Target, a DUF1902 domain-containing protein from Burkholderiales: MYRVGFPGWKLAAKLGVPVRLRVYIAQDLESNVYVAQSPDLEGLVLEGQTLEEIKNEALSCSKILLEIALNKSAPETQTDFIWHTVQQASA

Starting nanobody (VHH), numbered sequentially along the chain: QVQLQESGGGLVQAGGSLRLSCAASGSISSIRVDGWYRQAPGKEREFVAAITRGGGTEYADSVKGRFTISRDNAKNTVYLQMNSLKPEDTAVYYCAVYRDDGTIEKYWGQGTQVTVSS

Co-folded model of the target and the binder:
Amino acid sequence: MYRVGFPGWKLAAKLGVPVRLRVYIAQDLESNVYVAQSPDLEGLVLEGQTLEEIKNEALSCSKILLEIALNKSAPETQTDFIWHTVQQASA
Amino acid sequence: QVQLQESGGGLVQAGGSLRLSCAASGSISSIRVDGWYRQAPGKEREFVAAITRGGGTEYADSVKGRFTISRDNAKNTVYLQMNSLKPEDTAVYYCAVYRDDGTIEKYWGQGTQVTVSS
């Protein structure tokens, strides 16, 4: 699979090469919501109330954003979810 | 069903600014991505900008730093602030939304003309 954001990834994807991207998910403990963002797709920034919701939204939005970037349907796409805890230090 | 109403197009001199608006109505709760496209005469429709409900943005390289997409969730309205306009920005600008209610559906506005004179 070709990593989204690597040099030439759009050309490879337009030729039908499967692609993969990272999605980081964290829970914002102050607002108690899940947030998602991707280092591979700049515009993929999302919020959700539950883990299931944020995962489903990330899959849907990544497919849409890939279609936009490629100006055609995305090839086979694998999303790598990476969970981590967001910690805030009191001032 | 999603209905899109565009406004804000017009004639402007090079270096000028315009702000486009697109109001969405109907089945709007499942909209995931809002965007702007443009089409110059004799050319294919091209991507300009997109925004997610979480505020993530994407821009075409040709407009980065000059155009800003934003969204007013209370009005279900997306905006395109276009600064430092060039004659090559002349096109019909189309608002688009992507809805996902189990199937990804794209809806288009009717377009608004932007003309940039030298």

The site on the target comprises a loop (E42, G43), the adjoining strand (V45 to E47) and a helical face running from N56 to I68. In the starting design, the nanobody's CDR2 lies along the loop and strand, while CDR1, CDR3 and framework residue F47 meet the helix. Every structure and binding outcome described here is computed, and none is measured. Each mutant is compared with the parent sequence, the best design up to that point. Residues belong to the nanobody unless assigned to the target.

## Mutant 1: T52F+T57Y

In CDR2, T52 hydrogen-bonds to the backbone of target V45, and T57 grazes target E42 and G43. Making both aromatic is predicted to diminish binding sharply. The mutant cannot be placed reliably on the target. The rings may be too bulky this close to the strand, though either could be responsible.

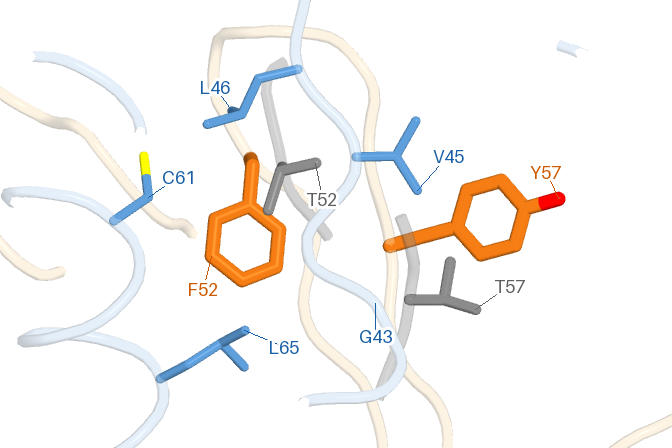
T52F+T57Y near target G43, V45, L46, C61 and L65, with old side chains gray, new ones orange and target residues blue. Here and below, any dashes link polar atoms that lie close in one sampled model; a bond that most other predictions lack is treated as absent in the text.

## Mutant 2: T52I+T57K

The same threonines, one bonded to the target strand and one skirting its loop, become isoleucine and lysine. Predicted binding is essentially unchanged, so the parent sequence stays. I52 nestles among target L44, L46, C61 and L65, K57 only brushes target G43, and G56 gains a backbone hydrogen bond with target V45. These gains may offset the loss of the threonine's hydrogen bond.

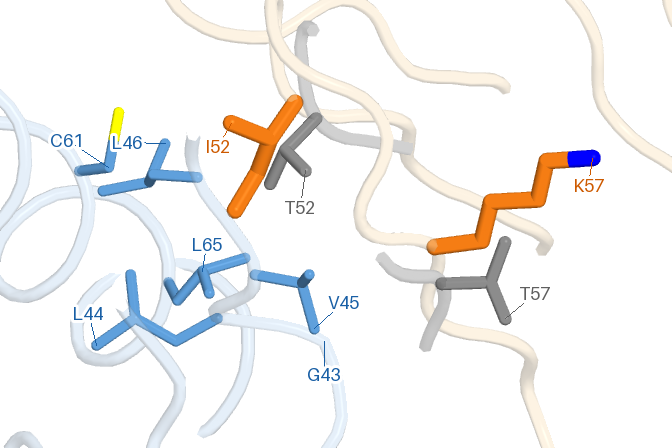
T52I+T57K with target G43 to L46, C61 and L65.

## Mutant 3: G55V+Y98W

G55 in CDR2 scarcely reaches target V45, while Y98 in CDR3 rests on target I64 and I68. The pair is predicted to boost binding and becomes the parent sequence. V55 now lies against target V45, and W98 covers the same isoleucines as the tyrosine. Both add nonpolar surface opposite nonpolar residues, a plausible benefit that cannot be assigned to either alone.

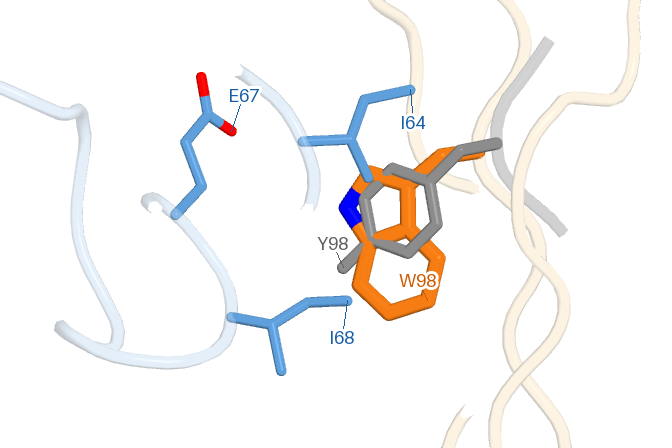
Y98W beside target I64, E67 and I68.

## Mutant 4: D100E

D100 in CDR3 sits against target S60 and hydrogen-bonds to it. Lengthening it by a methylene is predicted to diminish binding, and the substitution is dropped. E100 keeps the hydrogen bond but loses the close packing, suggesting that fit matters here as well as charge.

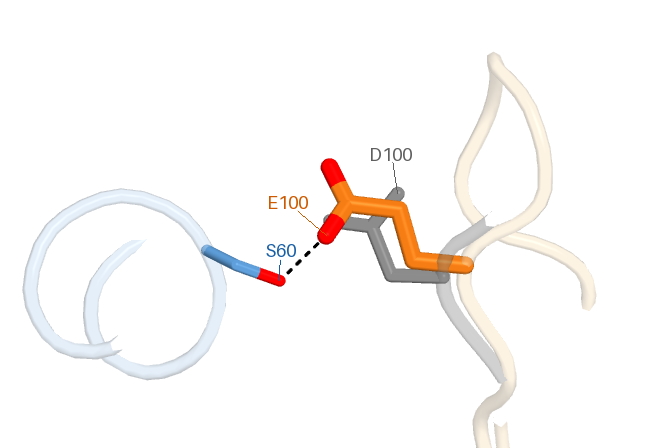
D100E beside target S60.

## Mutant 5: G56L+D100L

Leucines replace G56, which skims target G43 and V45, and D100, the partner of target S60. Together they are predicted to diminish binding severely. No dependable bound arrangement emerges. Leucine cannot make the aspartate's hydrogen bond, and a side chain at 56 may crowd the strand, but these effects are not separated.

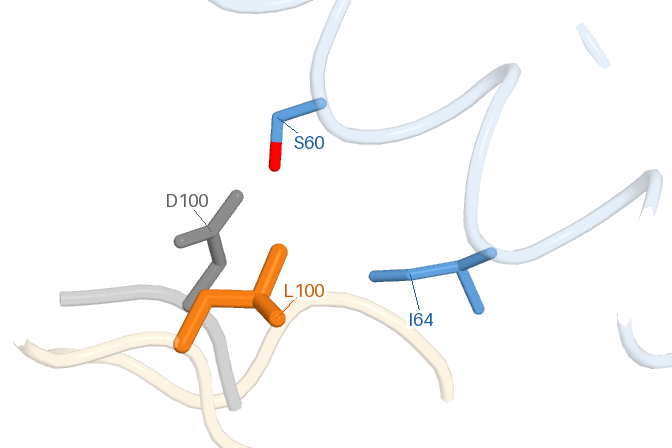
D100L near target S60 and I64, with the mutant laid onto the earlier design's pose.

## Mutant 6: G56D+I104V

G56 lightly contacts the target loop and strand, and I104 in CDR3 leans on target K63 and I64. Here the substitutions are predicted to diminish binding greatly. The position of the nanobody is again uncertain. D56 might be repelled by the acidic target residues nearby, and the shorter V104 might cover less of the helix.

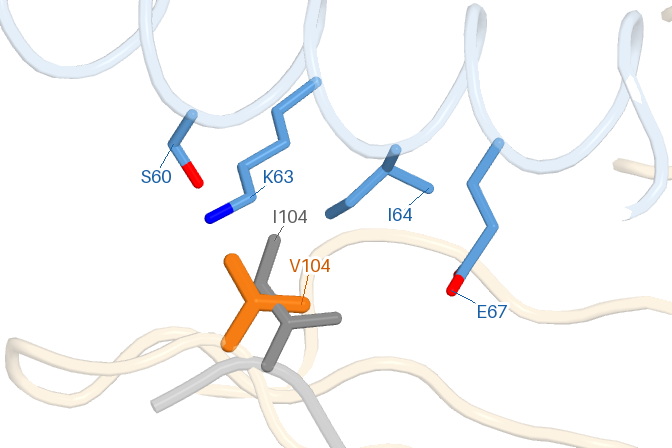
I104V among target S60, K63, I64 and E67.

## Mutant 7: E58L

E58 in CDR2 lies against target E42 and G43 and hydrogen-bonds to the backbone of the latter. Leucine is predicted to boost binding and is carried forward. L58 keeps contact with target E42, and G56 gains a backbone hydrogen bond with target V45. Removing a negative charge next to a target glutamate probably outweighs the hydrogen bond given up.

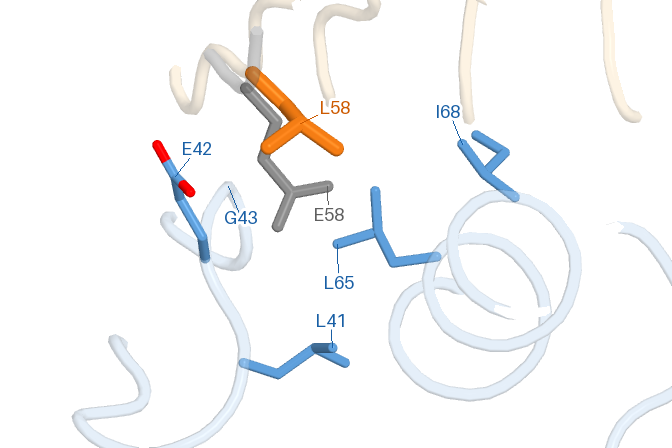
E58L with target L41, E42, G43, L65 and I68.

## Mutant 8: V33R+L58R

V33 in CDR1 contacts target I64, and L58 contacts target E42. Arginine at both positions is predicted to diminish binding substantially, and the mutant is discarded. The nanobody adopts a different pose, in which R33 forms salt bridges with target D28 and E47, and both arginines hydrogen-bond to target S31. These polar contacts apparently do not make up for the original fit, which places residue 33 against a nonpolar surface.

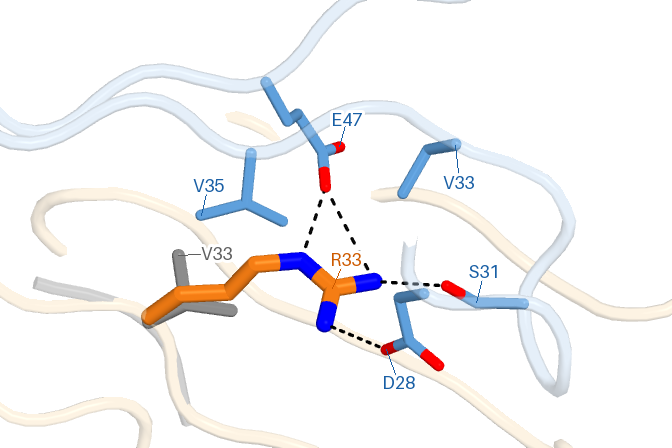
V33R with target D28, S31, V33, V35 and E47, with the old binder laid onto the new pose.

## Mutant 9: G56W+D100T

G56 shares a backbone hydrogen bond with target V45, and D100 bonds to target S60. This combination is predicted to diminish binding heavily. W56 lies against target V45, but T52 loses its hydrogen bond to that residue, T100 hardly reaches target S60, and R32 leaves target I64. Both the strand and helix contacts seem to loosen.

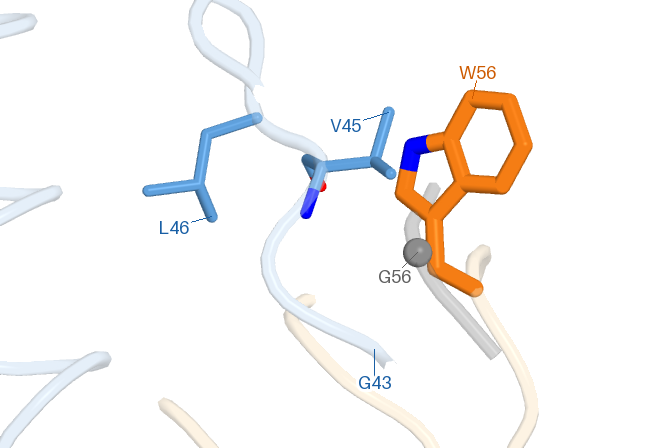
G56W beside target G43, V45 and L46.

## Mutant 10: E105N

E105 in CDR3 has no lasting contact with the target. Asparagine leaves predicted binding about where it was, and the parent sequence is retained. N105 makes no stable contact either, so the charge here probably matters little.

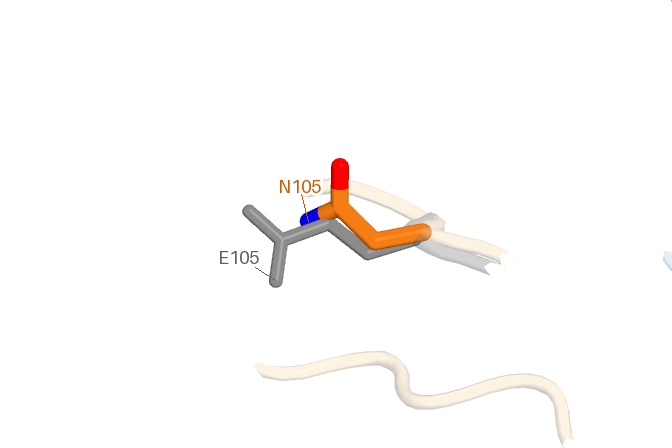
E105N, with no target residue close enough to be drawn.

## Mutant 11: R32K+G56R

R32 in CDR1 forms a salt bridge with target E57 and lies across target S60 and I64, while G56 bonds to the backbone of target V45. The double substitution is predicted to diminish binding markedly. K32 preserves the salt bridge but covers less of the helix, and R56 presses against target G43 and V45. The T52 hydrogen bond disappears, as does a salt bridge between framework K64 and target E42, suggesting that CDR2 is displaced.

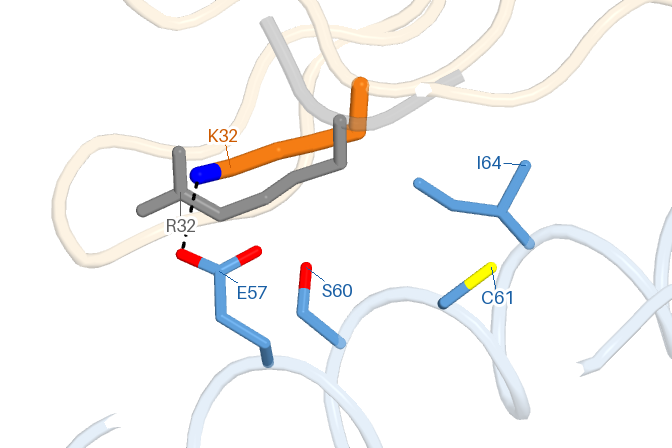
R32K with target E57, S60, C61 and I64.

## Mutant 12: D34M+V55G

D34 in CDR1 makes no persistent target contact, and V55 rests on target V45. Introducing methionine and restoring glycine is predicted to boost binding, giving a new parent sequence. M34 also stays clear of the target and G55 only grazes target V45, but T52 gains contact with target L46. The contacts do not clearly explain the gain, which may arise indirectly through loop shape.

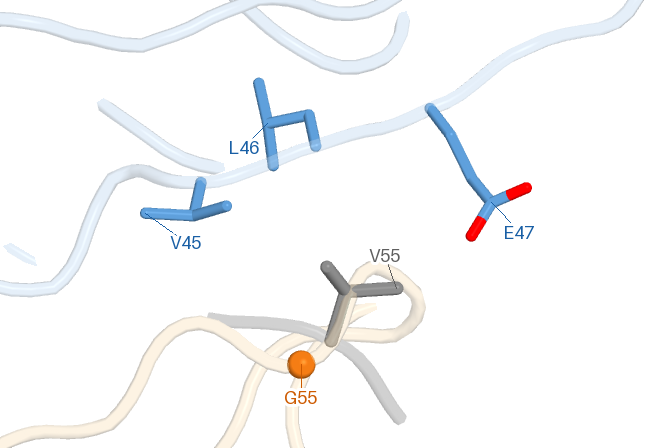
V55G near target V45, L46 and E47.

## Mutant 13: G56Y+L58I

In the current parent sequence, G56 only skims target G43 and V45, and L58 meets target E42. Tyrosine and isoleucine are predicted to diminish binding by a wide margin. Y56 lies on target V45, and I58 contacts target L65 instead of E42. T52 loses its hold on target V45 and L46, and R32 leaves target S60. As with tryptophan and arginine, a large residue at 56 may pry CDR2 from the strand, although L58I could contribute.

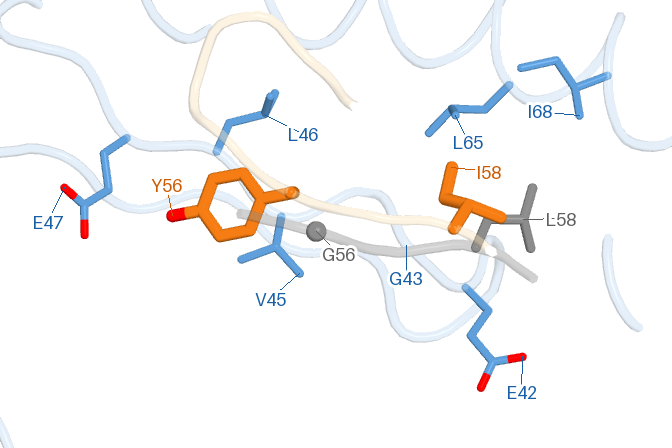
G56Y+L58I with target E42, G43, V45 to E47, L65 and I68.

## Mutant 14: L58E

L58, which contacts target E42, returns to the starting glutamate. The reversal is predicted to diminish binding strongly. E58 regains its hydrogen bond to the backbone of target G43, but K64 loses its salt bridge with target E42. This single substitution supports the inference that an acid here conflicts with the target glutamate.

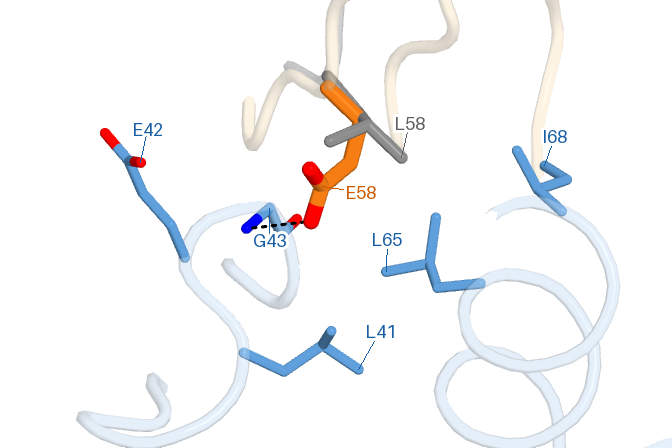
L58E with target L41, E42, G43, L65 and I68.

## Mutant 15: D100H

Histidine replaces D100, which hydrogen-bonds to target S60 and fits closely against it. The change is predicted to diminish binding and is not kept. H100 maintains both interactions, but R32 loses contact with target S60. The larger ring may disturb the arginine, though the contacts explain the result only partly.

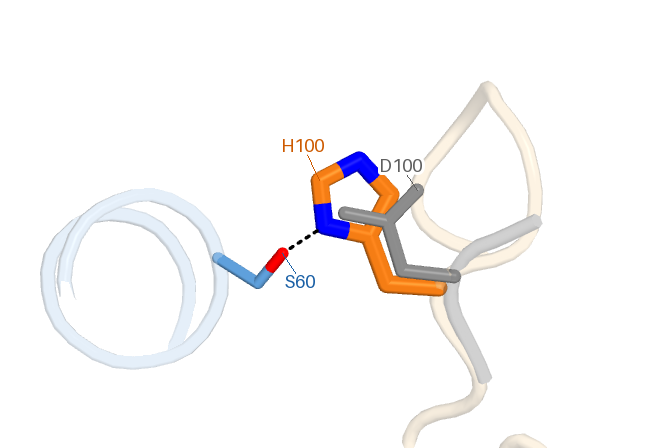
D100H beside target S60.

## Mutant 16: T57S+I104L

T57 sits at the fringe of target E42 and G43, and I104 contacts target K63 and I64. These conservative substitutions are predicted to have little effect on binding, and the parent sequence stands. S57 brushes target G43, and L104 touches target I64 but no longer K63. Covering the isoleucine may be the main role of position 104.

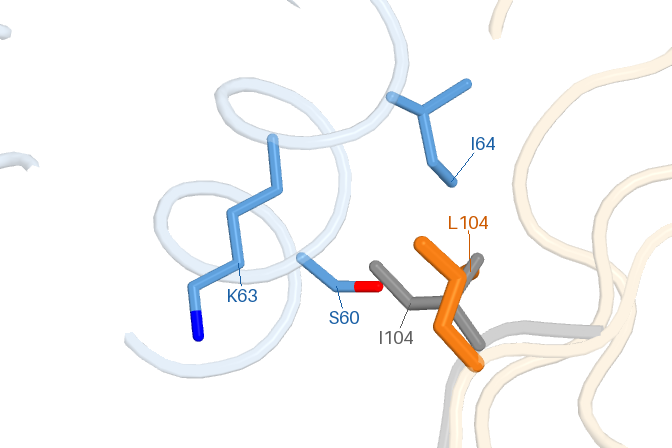
I104L with target S60, K63 and I64.

## Mutant 17: R32S

R32 pairs with target E57 and stretches over target S60 and I64. Shortening it to serine is predicted to diminish binding, so arginine remains. S32 makes only glancing contact with target C61 and I64, and T52 shifts from target L46 to C61. Losing both the salt bridge and the long side chain's packing is the likely cause.

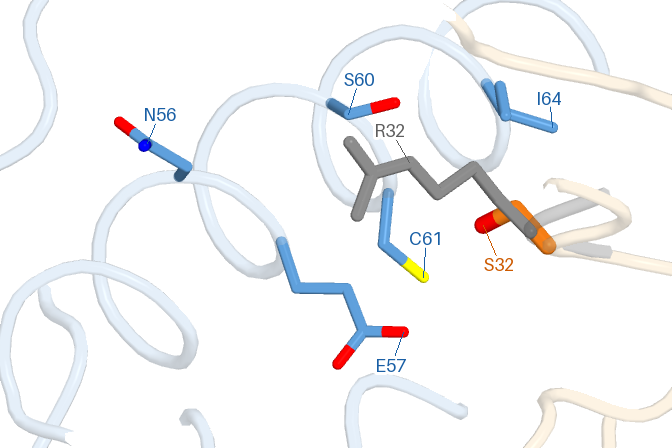
R32S with target N56, E57, S60, C61 and I64.

## Mutant 18: G54V+L58F

G54 in CDR2 lightly touches target V45, L46 and E47, and L58 abuts target E42. Enlarging both is predicted to diminish binding steeply, and neither change is adopted. V54 contacts target L46 and E47, and F58 spreads over target E42, G43 and L65, while T52 loses target L46. The added bulk may unseat CDR2 despite the new contacts, with either substitution potentially responsible.

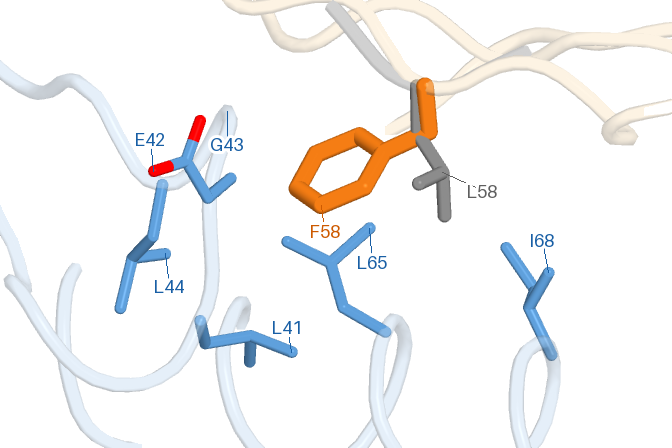
L58F with target L41 to L44, L65 and I68.

## Mutant 19: G55Y

G55 has only marginal contact with target V45. With tyrosine, no appreciable change in binding is predicted, and glycine is retained. Y55 likewise just grazes target V45, so its ring probably points away from the interface.

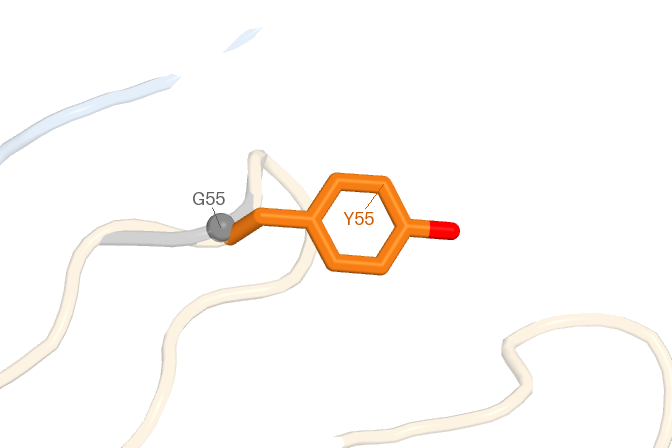
G55Y, with no target residue close enough to be drawn.

## The resulting design

The best design is mutant 12, which differs from the start by D34M+E58L+Y98W. It is predicted to bind far better than the starting nanobody, and its interface is modelled with confidence.

Final sequence: QVQLQESGGGLVQAGGSLRLSCAASGSISSIRVMGWYRQAPGKEREFVAAITRGGGTLYADSVKGRFTISRDNAKNTVYLQMNSLKPEDTAVYYCAVWRDDGTIEKYWGQGTQVTVSS

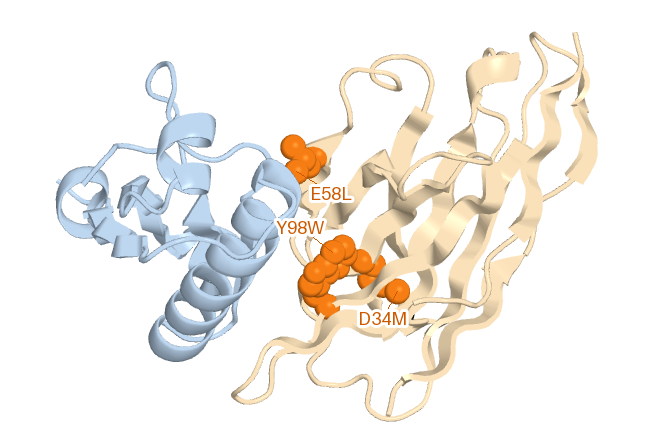
The final complex, with the target pale blue, the binder pale orange and side chains that differ from the start as orange spheres.

On the target helix, the predictions favor nonpolar cover for I64 and I68, supplied by the nanobody's V33, F47, W98 and I104, with leucine apparently tolerated at 104. Beside this patch, they favor a long, positive side chain at 32 to pair with target E57, and a short aspartate at 100 to meet target S60. Serine at 32 and glutamate or histidine at 100 each diminish predicted binding.

Along the target loop and strand, the predictions favor leucine over an acid at 58, leaving target E42 free to pair with K64. They also favor a compact CDR2, with T52 bonded to the backbone of target V45 and glycine at 56. Every mutant with a side chain at 56 is predicted to bind far worse, although each carries a second substitution. With the same caveat, bulk at 52 and 57, valine at 54 and arginine at 33 are best avoided. Positions 55 and 105 appear more permissive, whereas the models favor keeping CDR2 close against the target strand over adding contacts that displace it.